The target is the molybdopterin synthase catalytic subunit from Alphaproteobacteria.

Target sequence: MAVRVVSALFDPAVEMGAFAAKNARSGAVASFLGHVRDEAGAVEAMTLEHYPGMTEKELTCRETEARQRWDLADVLILHRVGRLLPGEPIVLVQCASAHRKDALEACTFLIDTLKTSAPFWKQEERHDGARWVEAKPEDAARAKEWD

Starting binder: DEEERRWDRAFVALGRRQARRLGLSDEQADRYVRAVIRAIAETPPESGASVYDFEVDGVPYRTEPTQDMAEAARRIWAASGGDDRSIDLSRYLV

Predicted complex (target, then binder):
Amino acid sequence: MAVRVVSALFDPAVEMGAFAAKNARSGAVASFLGHVRDEAGAVEAMTLEHYPGMTEKELTCRETEARQRWDLADVLILHRVGRLLPGEPIVLVQCASAHRKDALEACTFLIDTLKTSAPFWKQEERHDGARWVEAKPEDAARAKEWD
Amino acid sequence: DEEERRWDRAFVALGRRQARRLGLSDEQADRYVRAVIRAIAETPPESGASVYDFEVDGVPYRTEPTQDMAEAARRIWAASGGDDRSIDLSRYLV
């Protein structure tokens, strides 16, 4: 199953190991692992919305395009949604091919198209300007949630 | 066309869901979605911008929809005649 959109945290080492084992006959595996960025501690969390069904369909279309253009043995597009914390993995894209150029180029293509074509919508919770929009009191001072 | 309508409905649905995760009331969520649409529409598409800053009720927000989601917002804006208060969000509900 090439496209997986999940809310739960995944372990990149486990996913990459499984993909490499499944594709041990391929000459090349290219992988991209994206994390939630932390802008010098300014980001408290990121919320990533997706449209169930449609998001998976659009990512599958992108996988189909990649397979039409490059000679690929296998593809994984694993993307998280929901509330993510800085440093957590958010996306893993993997491509296997007999040829390293195909694996690398297809992986790059898939990453680039995720940023433009999928129905994802990201919003950041920030300490400085938007932290009161998060209605979660983490300490005793309820009023701080509204600053 | 039908595909564009799907994207437009997805935009509104995701925007409202995002607002509700932030704890906004239904009325505030509508203002949130309208403000995002306005922020996107006021940004030239050729600029290449992917991050949009806006305010709702004096509170600042930052959002980063994908390019196709932003195009949906631009279609919704155009259909409204260019006024976020004139946007009929009910046209885009399931």

None of these binders has been made or tested, so all structures and binding effects are predictions.

## Glu64 to Gln

The binder's Glu64, in its second strand, forms a salt bridge and a backbone hydrogen bond with the target's Lys122. Is Gln predicted to bind worse than the parent, the best design so far?

No, about equally, so the parent stays. Gln still touches Lys122 but loses both bonds, which suggests they add little.

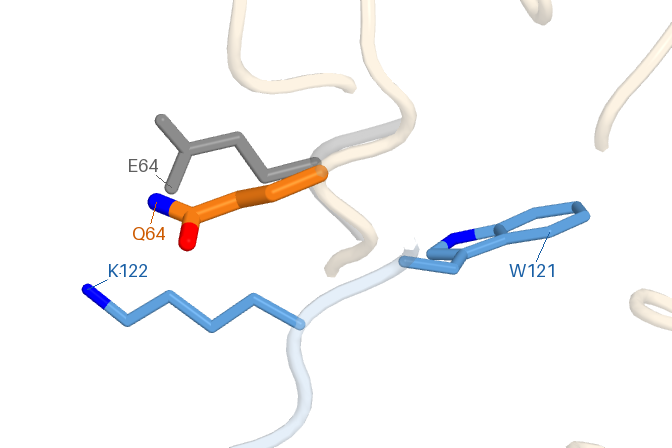
Glu64 to Gln beside Trp121 and Lys122, with the old side chain gray, the new one orange and target residues blue. The close-ups each come from a single predicted structure, whose polar contacts are dashed; a bond that most other predictions lack is treated as absent in the text.

## Trp7 to Asn, Leu22 to Phe

In the binder's first helix, Trp7 lies against the target's Met54, Glu58, Ala118 and Pro119, while Leu22 grazes Gln123. Do Asn7 and Phe22 together lose or gain predicted affinity?

They lose it and are dropped. No reliable pose emerges. Small, polar Asn probably cannot cover Trp's largely nonpolar patch, though Phe22 may share the blame.

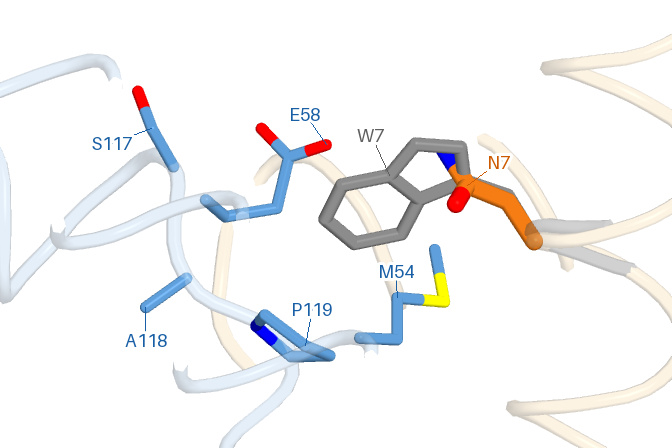
Trp7 to Asn near the target's Met54, Glu58, Ala118 and Pro119.

## Thr66 to Ser, Gln67 to Leu

The binder's loop residue Thr66 touches the target's Thr116 and hydrogen-bonds to the backbone of Ala118 and Phe120. Gln67, in the third helix, touches Thr116 and bonds to it backbone to backbone. Is a candidate with Ser66 and Leu67 expected to outperform the parent?

It is, and becomes the new parent. Ser adds a side-chain bond to Phe120's backbone, Leu keeps the Thr116 contacts, and the binder's Met69 reaches the target's Trp121. Ser may fit the backbone more closely, but neither change is tested alone.

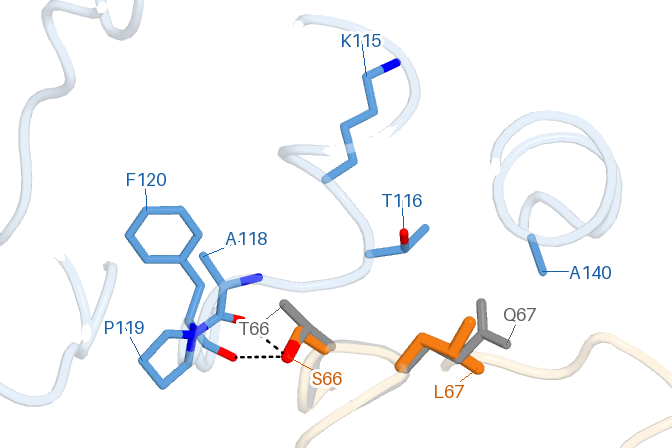
Thr66 to Ser and Gln67 to Leu beside the target's Thr116, Ala118 and Phe120.

## Arg17 to Tyr, Pro65 to Tyr

In the binder's first helix, Arg17 forms a salt bridge with the target's Glu49 and bonds to His50's backbone. The loop residue Pro65 rests on the target's Trp121. Will Tyr at both positions weaken predicted binding?

Yes, greatly, and the parent stays. The candidate cannot be placed with confidence. Losing the salt bridge is one plausible cause, a poor fit at 65 another.

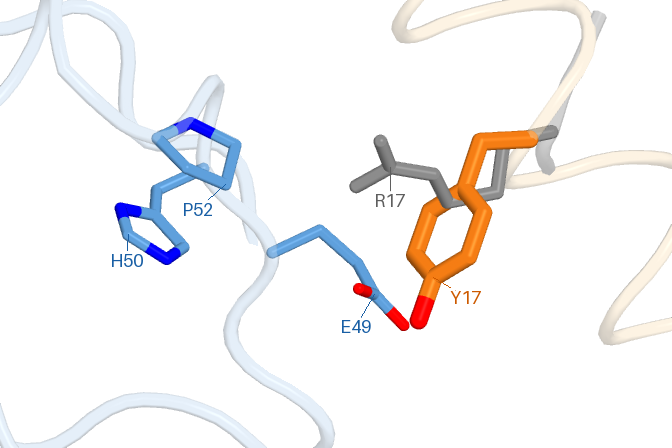
Arg17 to Tyr near the target's Glu49, His50 and Pro52.

## Arg17 to Trp, Ala49 to Val

The binder's Arg17 still holds Glu49 and His50, while its loop residue Ala49 just brushes the target's Ala135. Does computed affinity fall or rise with Trp17 and Val49?

It falls sharply, with no dependable pose, and both are discarded. Both candidates lacking Arg17 fare badly, hinting that its charge and reach matter, though each carries another change.

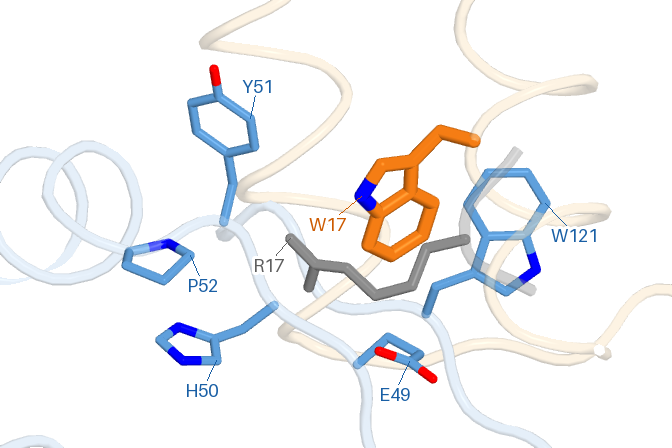
Arg17 to Trp near the target's Glu49, His50 and Tyr51.

## Val36 to Met

Val36, in the binder's second helix, touches the target's Trp121. Is it fair to say Met beats the parent in modelled binding?

No, it underperforms, and Val stays. The pose is uncertain, but the longer side chain may crowd Trp121.

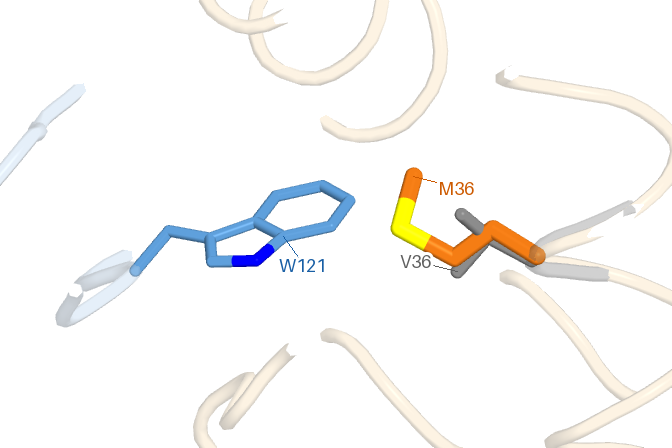
Val36 to Met beside the target's Trp121.

## Arg21 to Lys

The binder's Arg21, in the first helix, touches the target's Thr47 and forms a salt bridge with Glu49. Is Lys expected to bind worse?

No, better, and it is carried forward. Lys keeps the bridge and leaves Thr47, while the binder's Thr63 gains a hydrogen bond to Gln123 and Ser66 settles against Phe120. The slimmer side chain may let the binder seat better.

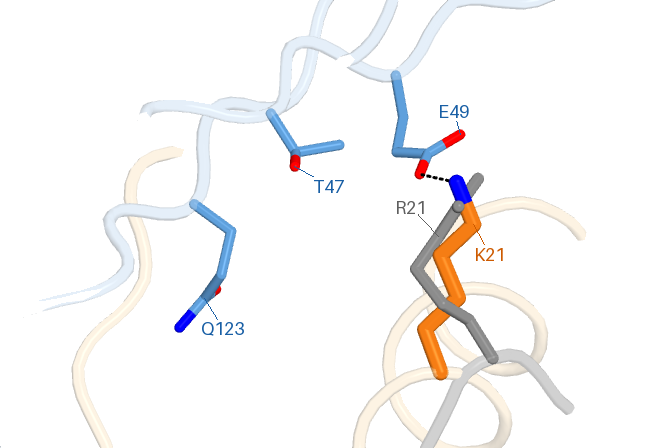
Arg21 to Lys near the target's Thr47, Glu49 and Gln123.

## Gln18 to Ala

Gln18, in the binder's first helix, touches and hydrogen-bonds to the target's Trp121. Does Ala lose or gain predicted affinity?

It loses a great deal, so Gln stays. Ala still touches Trp121, but the pose shifts, and the binder's Thr63 and Ser66 lose bonds to Gln123 and Phe120. In this parent, Gln seems to steady the arrangement.

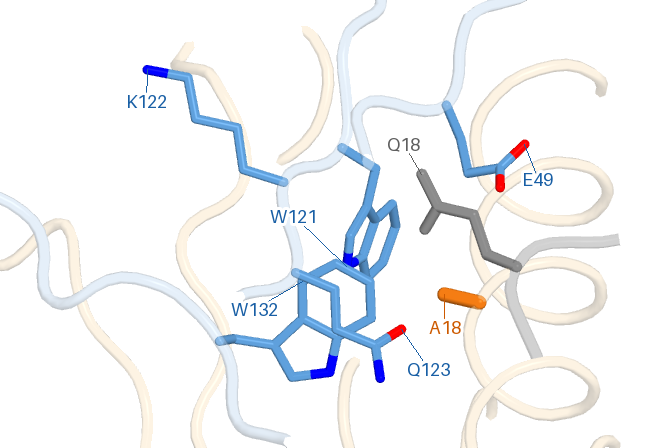
Gln18 to Ala near the target's Glu49, Trp121 and Gln123.

## Thr63 to Ile

The binder's Thr63, in the second strand, hydrogen-bonds to the target's Trp121 and Gln123. Is Ile predicted to outdo the parent?

No, it does worse and is dropped. Ile touches both residues without bonding, and the binder's Arg62 and Ser66 lose bonds to Gln123 and Phe120. Its extra bulk may disturb the strand's fit.

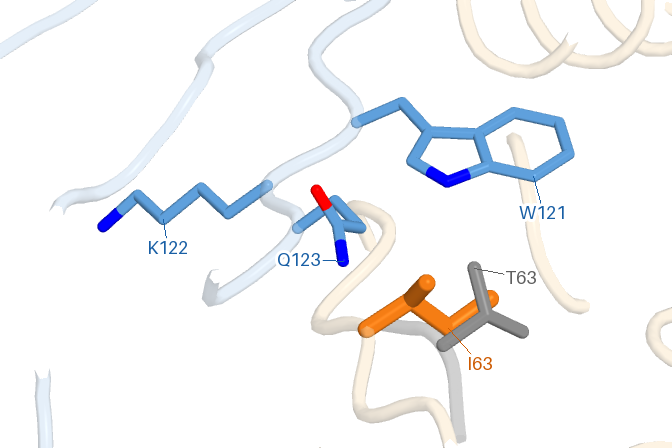
Thr63 to Ile beside the target's Trp121, Lys122 and Gln123.

## Pro65 to Phe

The binder's Pro65 sits against the target's Trp121. Is Phe going to bind worse in the prediction?

No, far better, and this becomes the parent. Phe also meets Trp121, probably offering it a broader nonpolar face. The binder's Leu14 and Gln18 gain contact with Glu49, and Gln18 bonds to Thr47's backbone. Thr63 loses its hydrogen bonds, so these appear dispensable here.

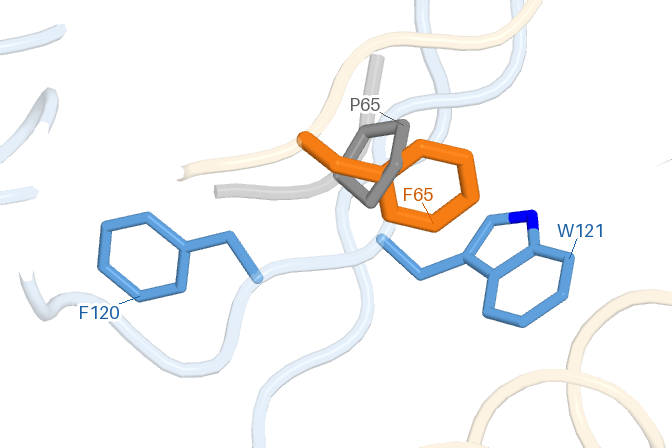
Pro65 to Phe beside the target's Phe120 and Trp121.

## Phe65 to Trp

The binder's Phe65 now lies against the target's Trp121. Would Trp lower or raise computed affinity?

It lowers it steeply, and Phe stays. No trustworthy pose is found. The space may suit a single ring but not Trp's fused pair.

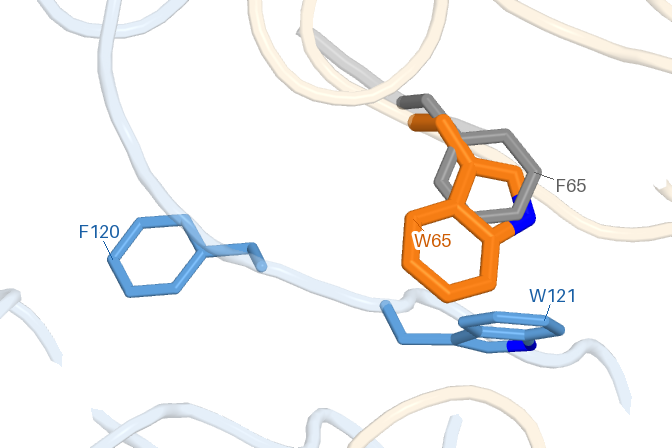
Phe65 to Trp beside the target's Phe120 and Trp121.

## Phe11 to Trp

Phe11, in the binder's first helix, also touches the target's Trp121. Is it correct that Trp outperforms the parent in predicted binding?

No, they are on par, and Phe remains. Trp keeps the contact, while the binder's Gln18 reaches Gln123 and Arg6 and Trp7 slip off Met54 and Glu58, respectively. Gains and losses may cancel.

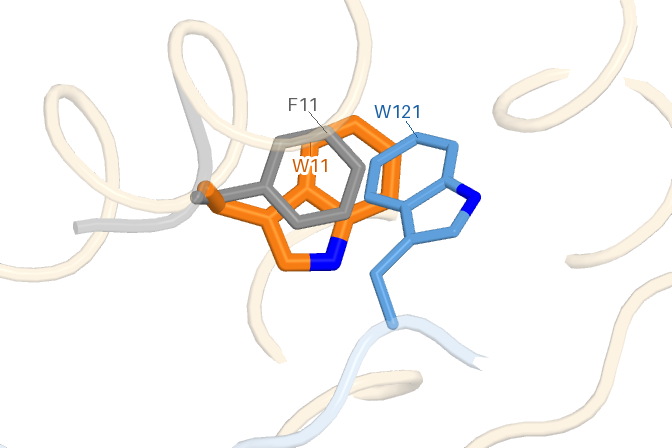
Phe11 to Trp beside the target's Trp121.

## Gln18 to Ala, Val36 to Ala

The binder's Gln18 now touches the target's Thr47, Glu49 and Trp121, bonding to Thr47 and Trp121. Val36 also touches Trp121. Is Ala at both positions expected to bind worse?

No, better, and both are kept. Each Ala touches Trp121, and the binder's Tyr32 closes against Gln123. Ala18 hurt earlier, so context evidently matters. With Phe65 present, smaller neighbors may relieve crowding, though neither change can be credited alone.

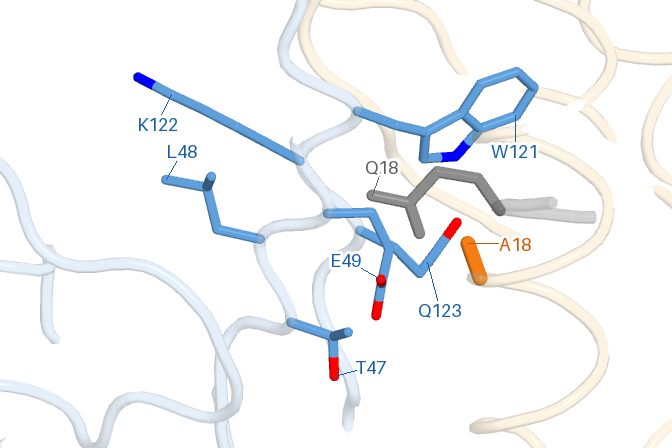
Gln18 to Ala near the target's Thr47, Glu49 and Trp121.

## Ala10 to Thr

Ala10, in the binder's first helix, nestles against the target's Tyr51 and Met54. Does Thr lose or gain modelled affinity?

Neither, so Ala stays. Thr keeps Met54 but leaves Tyr51, suggesting some latitude for small side chains.

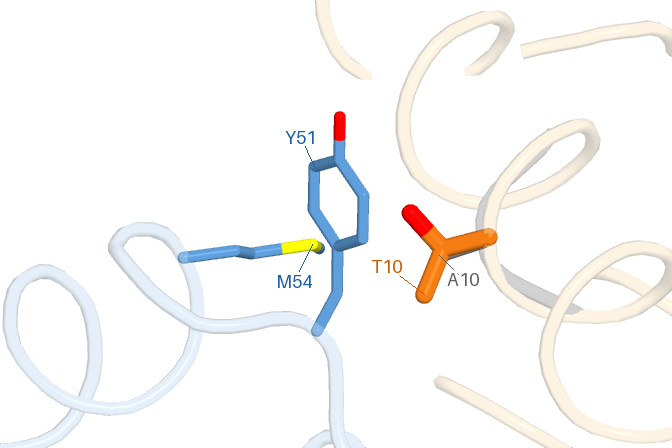
Ala10 to Thr beside the target's Tyr51 and Met54.

## Lys21 to Asp

The binder's Lys21 touches the target's Glu49 and forms a salt bridge with it. Is Asp predicted to surpass the parent?

No, it performs about the same, and Lys remains. Asp touches Thr47 and puts a like charge near Glu49. The contacts do not explain this tolerance, but the bridge seems optional.

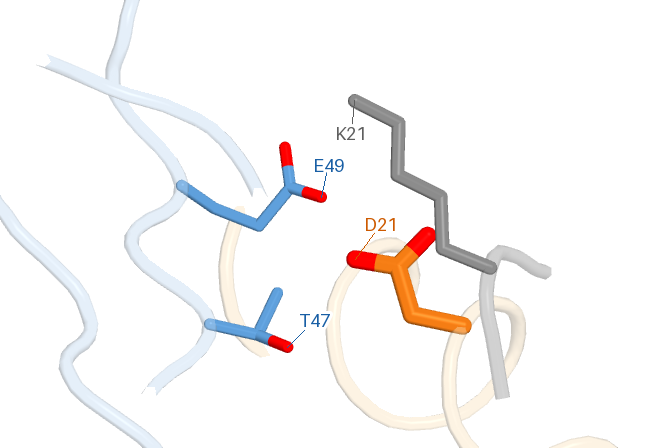
Lys21 to Asp near the target's Thr47 and Glu49.

## Arg62 to Leu

Arg62, in the binder's second strand, forms a salt bridge with the target's Glu39, touches Glu124 and Trp132, and lies near the like-charged Arg126. Its backbone bonds to Gln123 and Glu124. Will Leu weaken predicted binding?

No, it binds about equally, and the parent stays. Leu keeps the backbone bonds and the Glu124 contact. Relief from repulsion may offset losing Glu39 and Trp132.

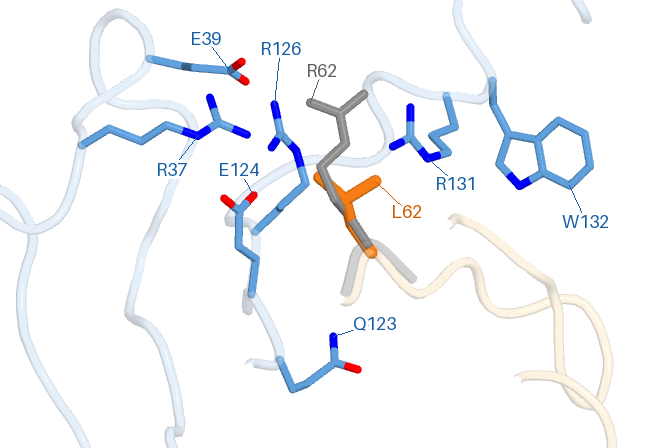
Arg62 to Leu near the target's Glu39, Glu124, Arg126 and Trp132.

## What the target wants

The best design carries Ala18, Lys21, Ala36, Phe65, Ser66 and Leu67. It has a confidently modelled interface and is predicted to bind far better than the start.

Final binder: DEEERRWDRAFVALGRRAARKLGLSDEQADRYVRAAIRAIAETPPESGASVYDFEVDGVPYRTEFSLDMAEAARRIWAASGGDDRSIDLSRYLV

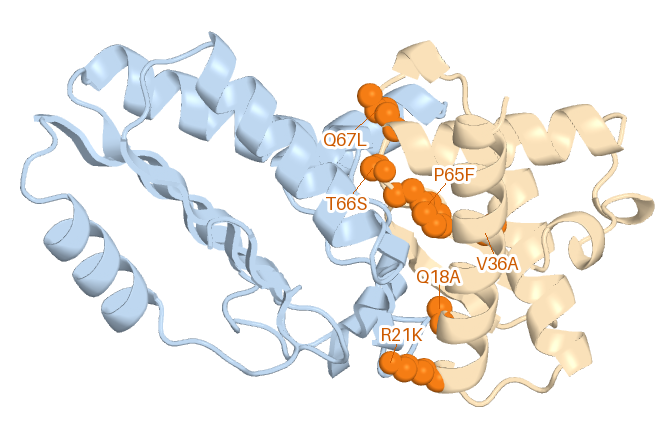
The final complex, target pale blue and binder pale orange, with side chains that differ from the start as orange spheres.

The predictions favor a snug, largely nonpolar pocket for the target's Trp121, built from the binder's Phe11, Leu14, Tyr32 and Phe65, with Ala at 18 and 36 together. Binder residues 62 to 68 follow the target from Glu124 back to Lys115, bonding largely through backbone atoms, and Ser66 with Leu67 suits that stretch. The predictions also favor keeping Trp7 over the target's Met54 and Pro119, and Arg17 against Glu49, though that evidence comes from paired changes.

Charge seems to matter little at binder positions 21, 62 and 64, although Lys is favored over Arg at 21. The predictions argue against excess bulk near Trp121, such as Met36, Ile63 or Trp65, and against trimming Gln18 without suitable neighbors.